# Fitting a minibinder to an ERAP1-like domain

The surface this binder covers is a patch of short helices and loops on an ERAP1-like C-terminal domain-containing protein from Actinomycetes. The binder, 67 residues long, meets it mainly with its second and third helices.

The target sequence: FAPQIRALLDGTGPAPDGLPLDPDLRWALWTALAATGHADAPDLAAELGRDDTASGRTAHLRALTARPLPEVKGEAWRAALEDPGLSNDQLDAVIGGFRAGERRDLIAPYDDAYFAAIRGVWATRSIEIARRIVLGLFPAADSLDAVDAWLTSNADAPGALRRLVIEQRDHLARDLRVRALGVNDV

The starting binder: MEELTEEERIEEEAKELFKEKFGEDAGPDEDDPEDEALFFQFFLEILARRIRSPDELARVLIEVLAR

This is the structural model for those sequences.
């Protein structure tokens, strides 16, 4: 669909009847192209010029961060963990871009860093920021080994943090069962 | 009993719109660029009406493009 999406955004292809191409839809389409390697910074800068609002700047950040490049993911990780200047919306955009396309090949290198960081994040960042990081950057790994090791080694961590990690562990455990056995009819 | 994912439900609905426009025996020919473009228009129309969150819309579009 990438050629059809680009033609739609350029105004040269057939448009769905009765579907206005509002800024939110345009940014969703650009983000999808960026995350799959079909758009890059010049395309996204041009779209920012069409929608240079606070919401447009946030959407632009998300789309840039979605690009499937190791250096883009590295900067997203650093910004999420270390930039106290990000607003809640900007952090959401950075996290969303980091995770875009679920590119385990690009983001798995940050799995150990996640477990090393989350106690410090919880201790030093606001609750709104800390929750976004703990939930949003939780690794969708191939086993429960790392999260179980963290829970065992961090029995003394704050109860609220531990509850969030346990919730994410339970989601991963379910996902791993589905991967291993497939979906069964009941 | 099998459950359809949200994406699978949207795809089935797009196929039904295709049939309504071109007849019950019609389906999009995946090798025909014109059919592919028309199916995408139906898919996008349904998807964008159903998903209000731009972030979730982008997520679904990424999954479709990654195929």
């Amino acid at each position: 669909f990438a050629p059809q999406i680009r033609a739609l955004l350029d105004g040269t292809g057939p448009a769905p009847d009765g579907l206005p191409l509002d800024p939110d839809l345009r940014w969703a389409l650009w983000t999808a192209l960026a995350a799959t390697g079909h758009a890059d910074a010049p395309d996204l800068a041009a779209e920012l010029g069409r929608d240079d609002t606070a919401s447009g700047r946030t959407a632009h950040l998300r789309a840039l961060t979605a690009r499937p490049l190791p250096e883009v993911k590295g900067e997203a990780w650093r910004a999420a963990l270390e930039d106290p200047g990000l607003s809640n919306d900007q952090l959401d955009a950075v996290i969303g871009g980091f995770r875009a396309g679920e590119r385990r090949d690009l983001i798995a290198p940050y799995d150990d860093a996640y477990f090393a960081a989350i106690r410090g994040v919880w201790a030093t960042r606001s609750i709104e920021i800390a929750r976004r990081i703990v939930l949003g950057l939780f690794p969708a790994a191939d086993s429960l080994d790392a999260v179980d090791a963290w829970l065992t080694s961090n029995a003394d961590a704050p109860g609220a943090l531990r509850r969030l990690v346990i919730e994410q562990r339970d989601h991963l455990a379910r996902d791993l069962r589905v991967r291993a056995l497939g979906v069964n009819d009941v | 009993m099998e459950e359809l994912t949200e994406e699978e439900r949207i795809e089935e609905e797009a196929k039904e719109l295709f049939k309504e426009k071109f007849g019950e025996d019609a389906g999009p020919d995946e090798d025909d660029p014109e059919d592919e473009a028309l199916f995408f228009q139906f898919f996008l129309e349904i998807l964008a009406r159903r998903i209000r969150s731009p972030d979730e819309l982008a997520r679904v579009l990424i999954e479709v493009l990654a195929r």

Every structure and binding outcome here is computed, not measured. Each design mutates the running best and is compared with it.

## Helix 2 and the target's N-terminal stretch

How would E36M and V64A change the interaction with the target? They are predicted to strengthen it. Binder M36 keeps the contact with target F1 and also reaches Q4, while the smaller A64 still touches F1. Methionine plausibly suits that aromatic neighbor better than a charged glutamate, though the mutations share the credit. Both carry forward.

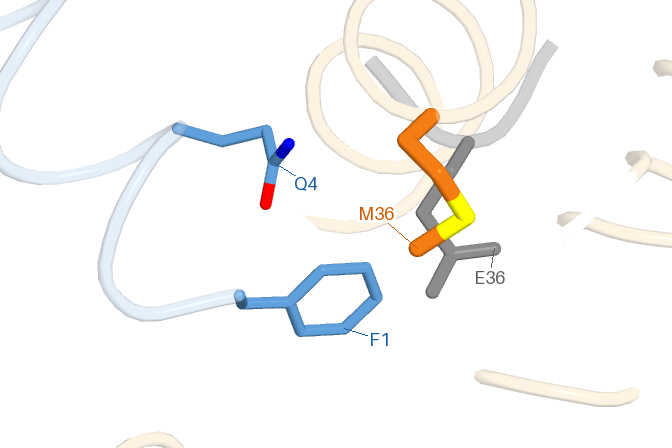
E36M beside target F1 and Q4, with the old side chain in gray, the new one in orange and target residues in blue. Throughout, dashed lines are the polar contacts of just the one model drawn; some don't hold up in repeat predictions, and the text doesn't count them.

Imagine adding F40N, Q41E and L57I: how would affinity compare? Predicted affinity is roughly unchanged. Binder N40 gives up target I5 but hydrogen-bonds to Q4, E41 stays against target P16, and I57 sits closer against target L25 and A28. Gains and losses may cancel, and the running best stays.

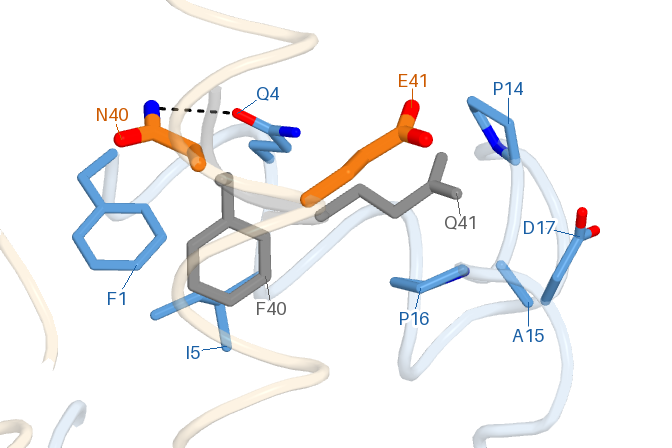
F40N and Q41E with target F1, Q4, I5 and P14 through D17.

If we introduce Q41I, A58I and R59E, should we expect improvement? Yes, the prediction improves. Binder I41 spreads across target P14, A15 and P16, a nonpolar stretch of loop that should suit isoleucine. On helix 3, I58 adds target R62 to its contacts with A28 and T31. E59 meets target A100 and hydrogen-bonds to the G101 backbone, where arginine had no steady partner. All three carry forward.

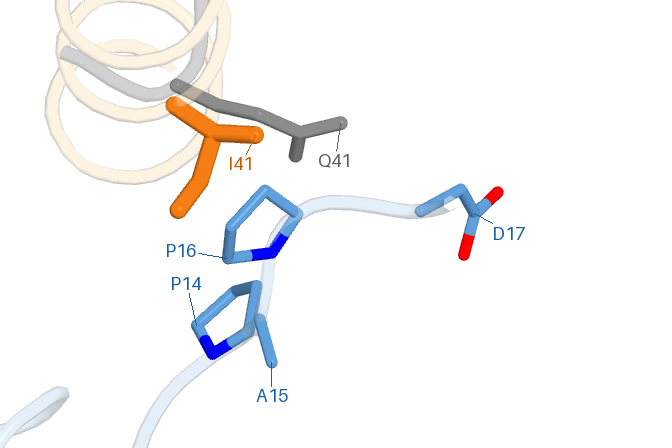
Q41I beside target P14, A15, P16 and D17.

## Helix 2 along the proline-rich loop

What would F40L and E45R do to the interaction? They are predicted to weaken it. Binder L40 keeps the phenylalanine's partners and adds target L8. R45 leaves target P16 and the D17 backbone for L19 and the P20 backbone. The pose shifts and binder I41 loses target P14 and A15, which may outweigh the gains.

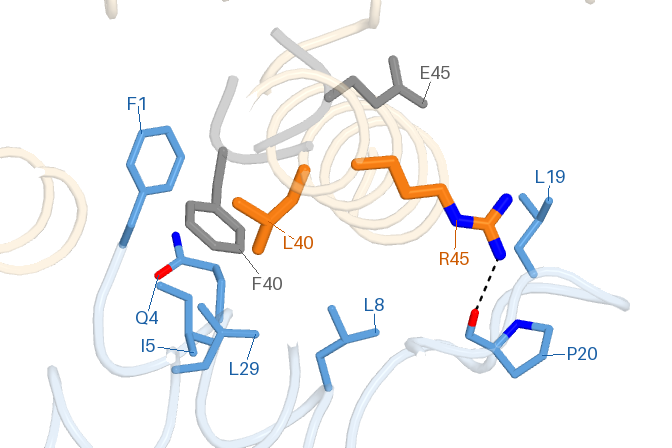
F40L and E45R with target F1, Q4, I5, L8, L19 and P20.

Picture F40L and E45R together with D55E: where does affinity land? Again it is predicted to be lower than the running best's. Binder E55 keeps the aspartate's salt bridge to target R62, but the longer acid does not rescue the pair, and I41 again slips off target P14 and A15.

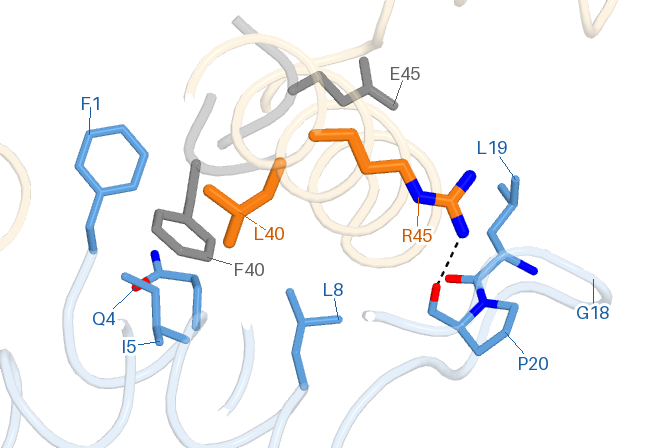
F40L and E45R with target F1, Q4, I5, L8 and G18 through P20.

Should F18W, A37S and E45R improve the binder? No meaningful change is expected, so the running best stays. Binder W18, on helix 1, makes no lasting target contact, and S37 touches target P14 as alanine did. R45 keeps the hydrogen bond to the target's D17 backbone and trades P16 for L19. Binder I41 loses target P14 and A15 here too, so that loss does not always bring a decline.

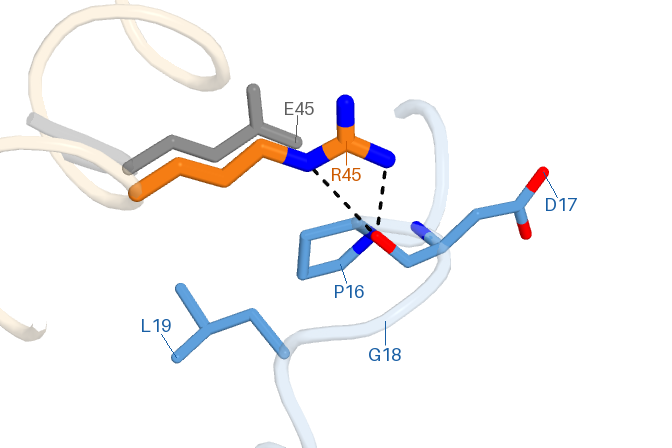
E45R beside target P16, D17, G18 and L19.

How would F39L, F40V and L65N affect the interaction? The model predicts a weaker one. Binder L39 no longer holds target F1, and V40 misses I5. On helix 3, L65 had nestled among target F1, A2, I5, A32, L33 and T36, whereas asparagine keeps only A2 and T36. Smaller or more polar side chains probably leave this greasy corner underfilled.

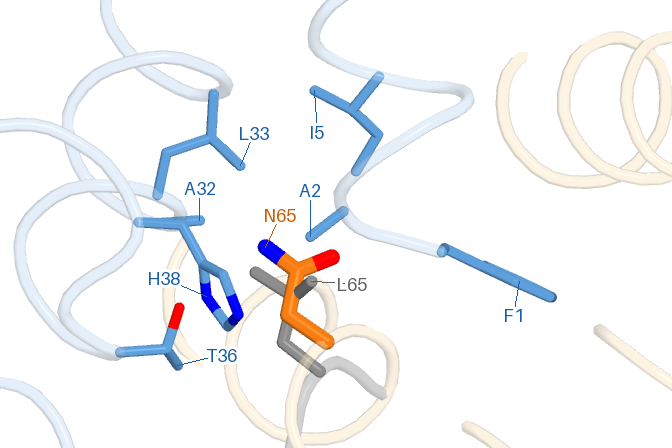
L65N among target F1, A2, I5, A32, L33, T36 and H38.

Suppose only A37S and E45R change: how does affinity compare? It is predicted to fall. Binder S37 still meets target P14, but I41 loses it, and R45 again trades target P16 for L19 while bonding to the D17 backbone. The same pair came out level alongside F18W, a difference the contacts do not explain.

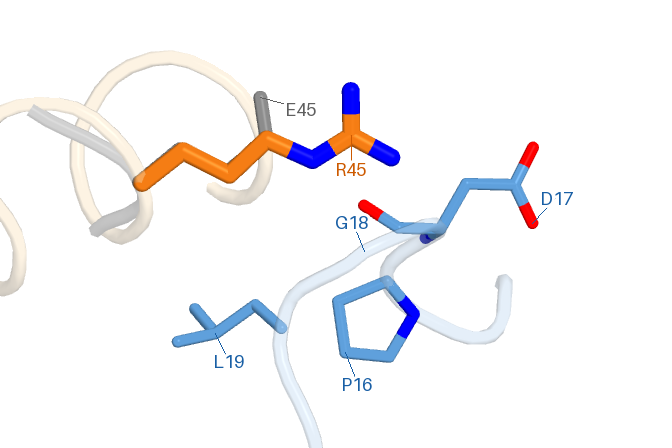
E45R with the target loop from P16 to L19.

## Both helices around the target's central helix

If we introduce P54K, D55E and L57M, is an improvement likely? Yes, one is expected. Binder P54 only grazed target R62, whereas K54 lies against target D24 and forms a salt bridge with it. E55 preserves the bridge to target R62, and M57 only brushes target L25 and A28. The new charge pair is the likeliest explanation, though it is not tested alone. All three carry forward.

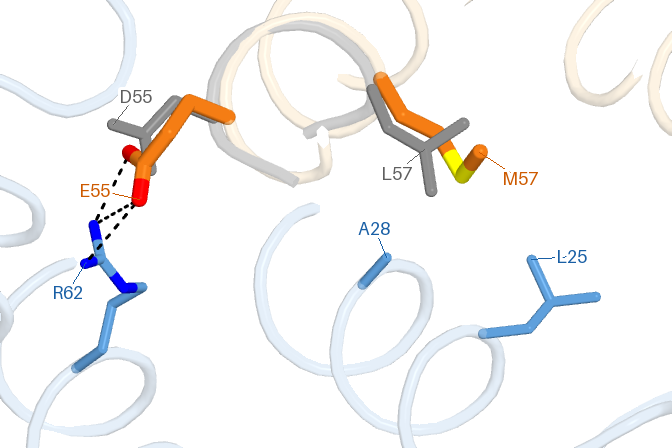
D55E and L57M with target L25, A28 and R62.

How would A37Q, L44K and E59D alter the interaction? They are predicted to weaken it greatly, and the binder cannot be placed reliably. In the running best, A37 touches target P14, L44 rests on target L25, and E59 bonds to the target's G101 backbone. Burying lysine's charge against a leucine could be costly, but there are no trustworthy new contacts to check.

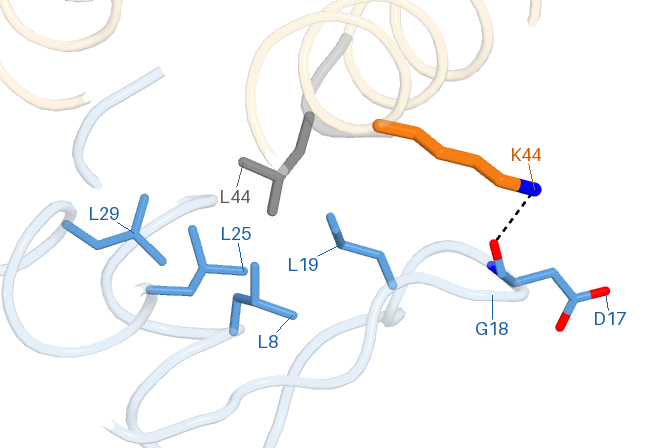
L44K with target L8, D17, G18, L19, L25 and L29.

Imagine a version with I41Q, K54P and A64R: how would it compare? Its predicted affinity is lower. Binder Q41 swaps broad nonpolar contact with the target loop for a hydrogen bond to the P14 backbone. P54 gives up the salt bridge to target D24, while R64 still touches target F1. Restoring the starting residues at 41 and 54 plausibly undoes earlier gains.

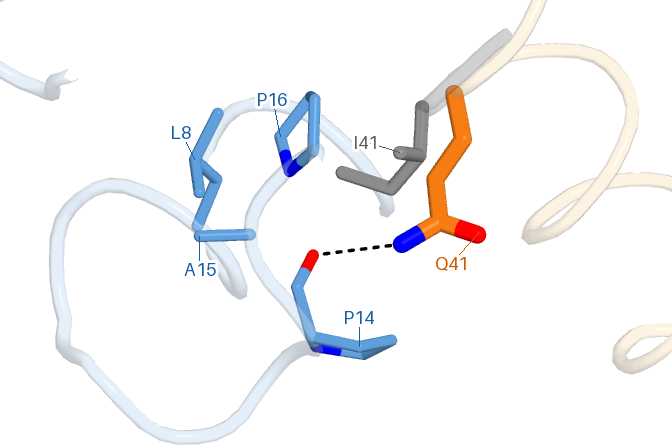
I41Q beside target L8, P14, A15 and P16.

Can we expect improvement from L44E, E45R and L61M? No, expect a steep decline, with no dependable model of the complex. Binder L61 had fitted against target A28, L29 and A32, and methionine at least stays nonpolar. Glutamate at 44 brings a charge to the spot facing target L25, making it a stronger suspect, although position 45 changes too.

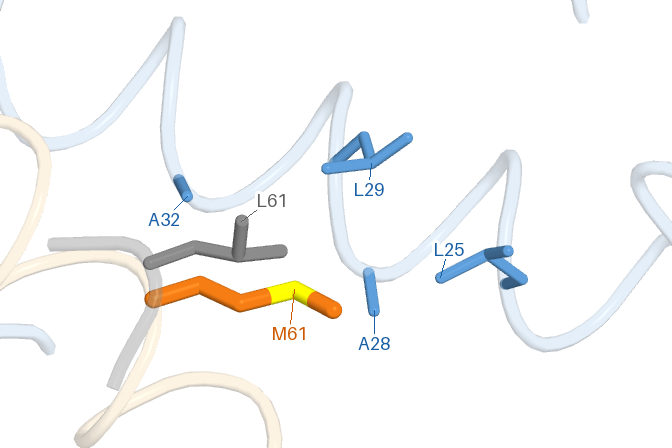
L61M with target L25, A28, L29 and A32.

What would L44S and E55R do to binding? They are predicted to weaken it sharply. The small, polar S44 only skims target L25 and L29. Binder R55 loses the salt bridge and brings a positive charge near target R62, also positive. Nonpolar contact and charge pairing suffer together, so neither mutation can be singled out.

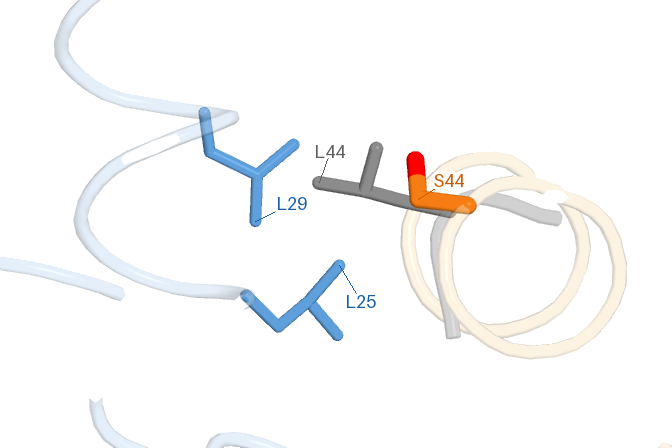
L44S near target L25 and L29, with the old binder laid onto the new pose.

Consider L44K, E45S and E55A: how would affinity compare? It is predicted to be far lower, and the binder's placement is uncertain. The mutations remove the leucine facing target L25, the glutamate bonded to the target's D17 backbone and the acid paired with target R62. Losing leucine 44 is the thread shared with the other steep declines so far.

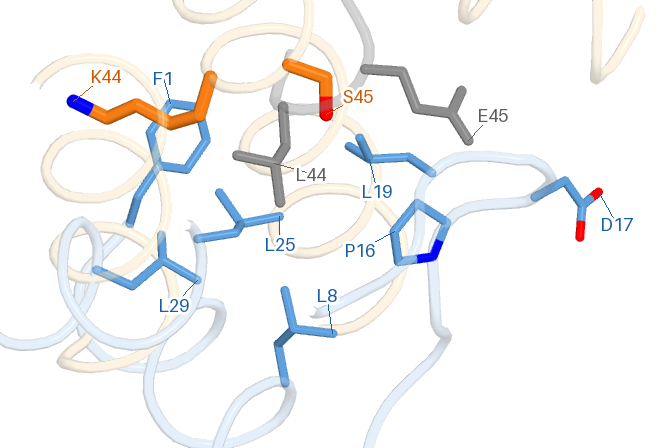
E45S and L44K with target P16, D17, L19, L25 and L29, the variant laid onto the earlier design's pose.

## Helix 3 and the loop around target G101

Should F40L, E55D and I58D make a better binder? No, a large decline is expected. Binder L40 keeps target F1, Q4 and I5, and D55 still pairs with target R62. D58 also bridges to R62, but abandons the isoleucine's contacts with target A28 and T31, while binder E59 ends up near the like-charged target E102. An extra salt bridge seems poor compensation for lost nonpolar contact.

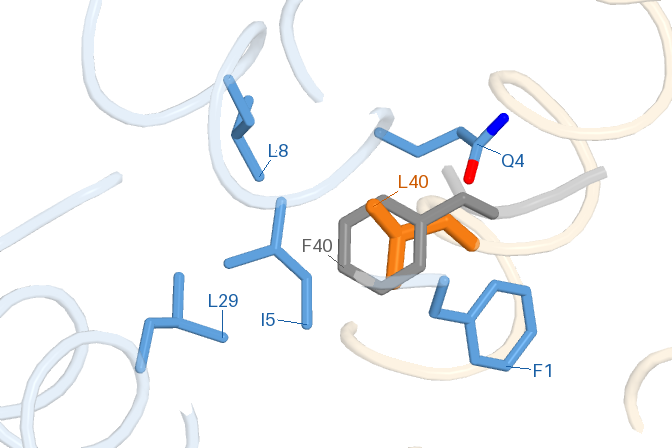
F40L with target F1, Q4, I5, L8 and L29.

How would I41Q, I58V and I62F change the interaction? The prediction is much weaker binding, without a reliable pose. Binder I62 had fitted among target A32, A35, A100 and G101, where a phenylalanine ring may be too bulky. The other mutations shorten the side chain facing target A28 and T31 and put a polar one back against the proline-rich loop.

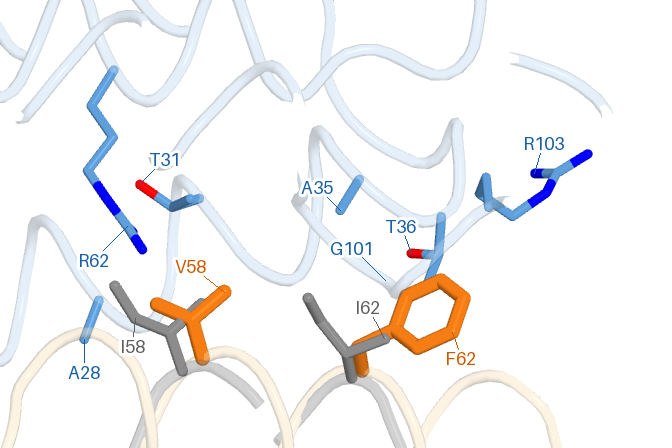
I62F and I58V with target A28, T31, A35, T36, R62 and G101.

Imagine F39W, F40M and I62F together: what happens to affinity? It is predicted to drop steeply, again with no convincing placement. Binder positions 39 and 40 both border target F1, so reshaping them could disturb that cluster. The recurrence of I62F fits the idea of crowding, without proving it.

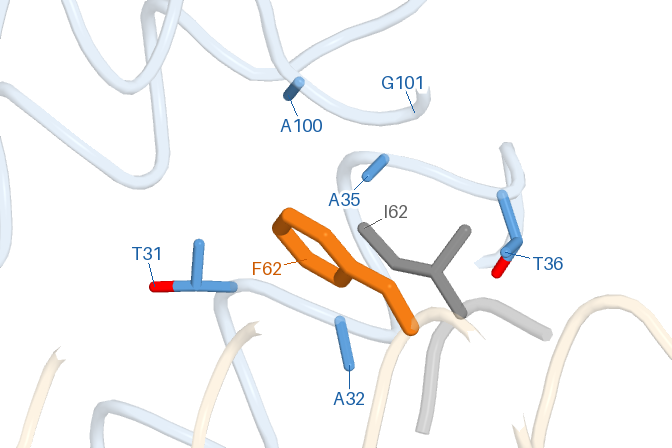
I62F with target T31, A32, A35, T36, A100 and G101.

If we introduce M1F, E55G and E59Q, should the binder improve? No, expect a decline. The binder's new N-terminal phenylalanine only grazes target D185. G55 cannot form the salt bridge to target R62, and Q59 loses the hydrogen bond to the target's G101 backbone. Those missing polar links are the likely cost.

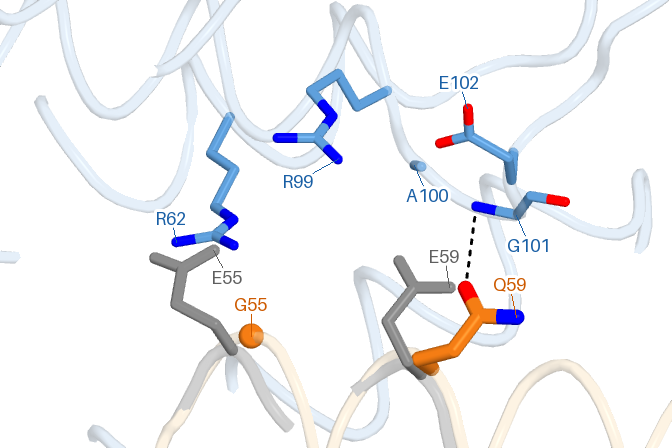
E59Q and E55G with target R62 and R99 through E102.

## What this target wants

The best design overall carries E36M, Q41I, P54K, D55E, L57M, A58I, R59E and V64A. It is predicted to bind far better than the starting binder, with a confidently modelled interface.

Its sequence: MEELTEEERIEEEAKELFKEKFGEDAGPDEDDPEDMALFFIFFLEILARRIRSKEEMIEVLIEALAR

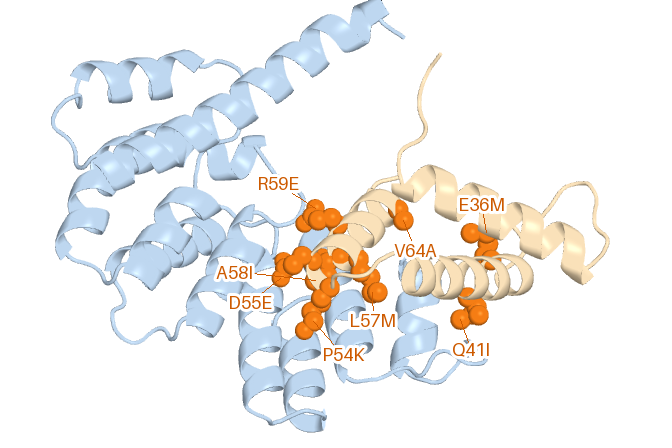
The final complex, with the target in pale blue, the binder in pale orange and side chains that differ from the start as orange spheres.

The predictions favor a nonpolar center with well-matched polar groups around it, though mutations always came in groups, so each preference is an inference. Binder M36, F39, F40, F43, A64 and L65 surround target F1, and I41 covers the target's P14 to P16 loop. L44, I58, L61 and I62 supply medium-sized aliphatic side chains along the target helix from L25 to A35.

At the edges, the models favor a positive residue at binder 54 for target D24 and an acid of either length at 55 for target R62. They also favor glutamates at 45 and 59, which bond to the target backbone at D17 and G101.

The predictions argue most strongly against polar or charged residues at binder 44, aspartate at 58 and phenylalanine at 62. They also discourage asparagine at 65 and removing the acid at 55. No design with arginine at 45 or a replacement for F40 comes out ahead, although each kind of change appears in a design that holds level.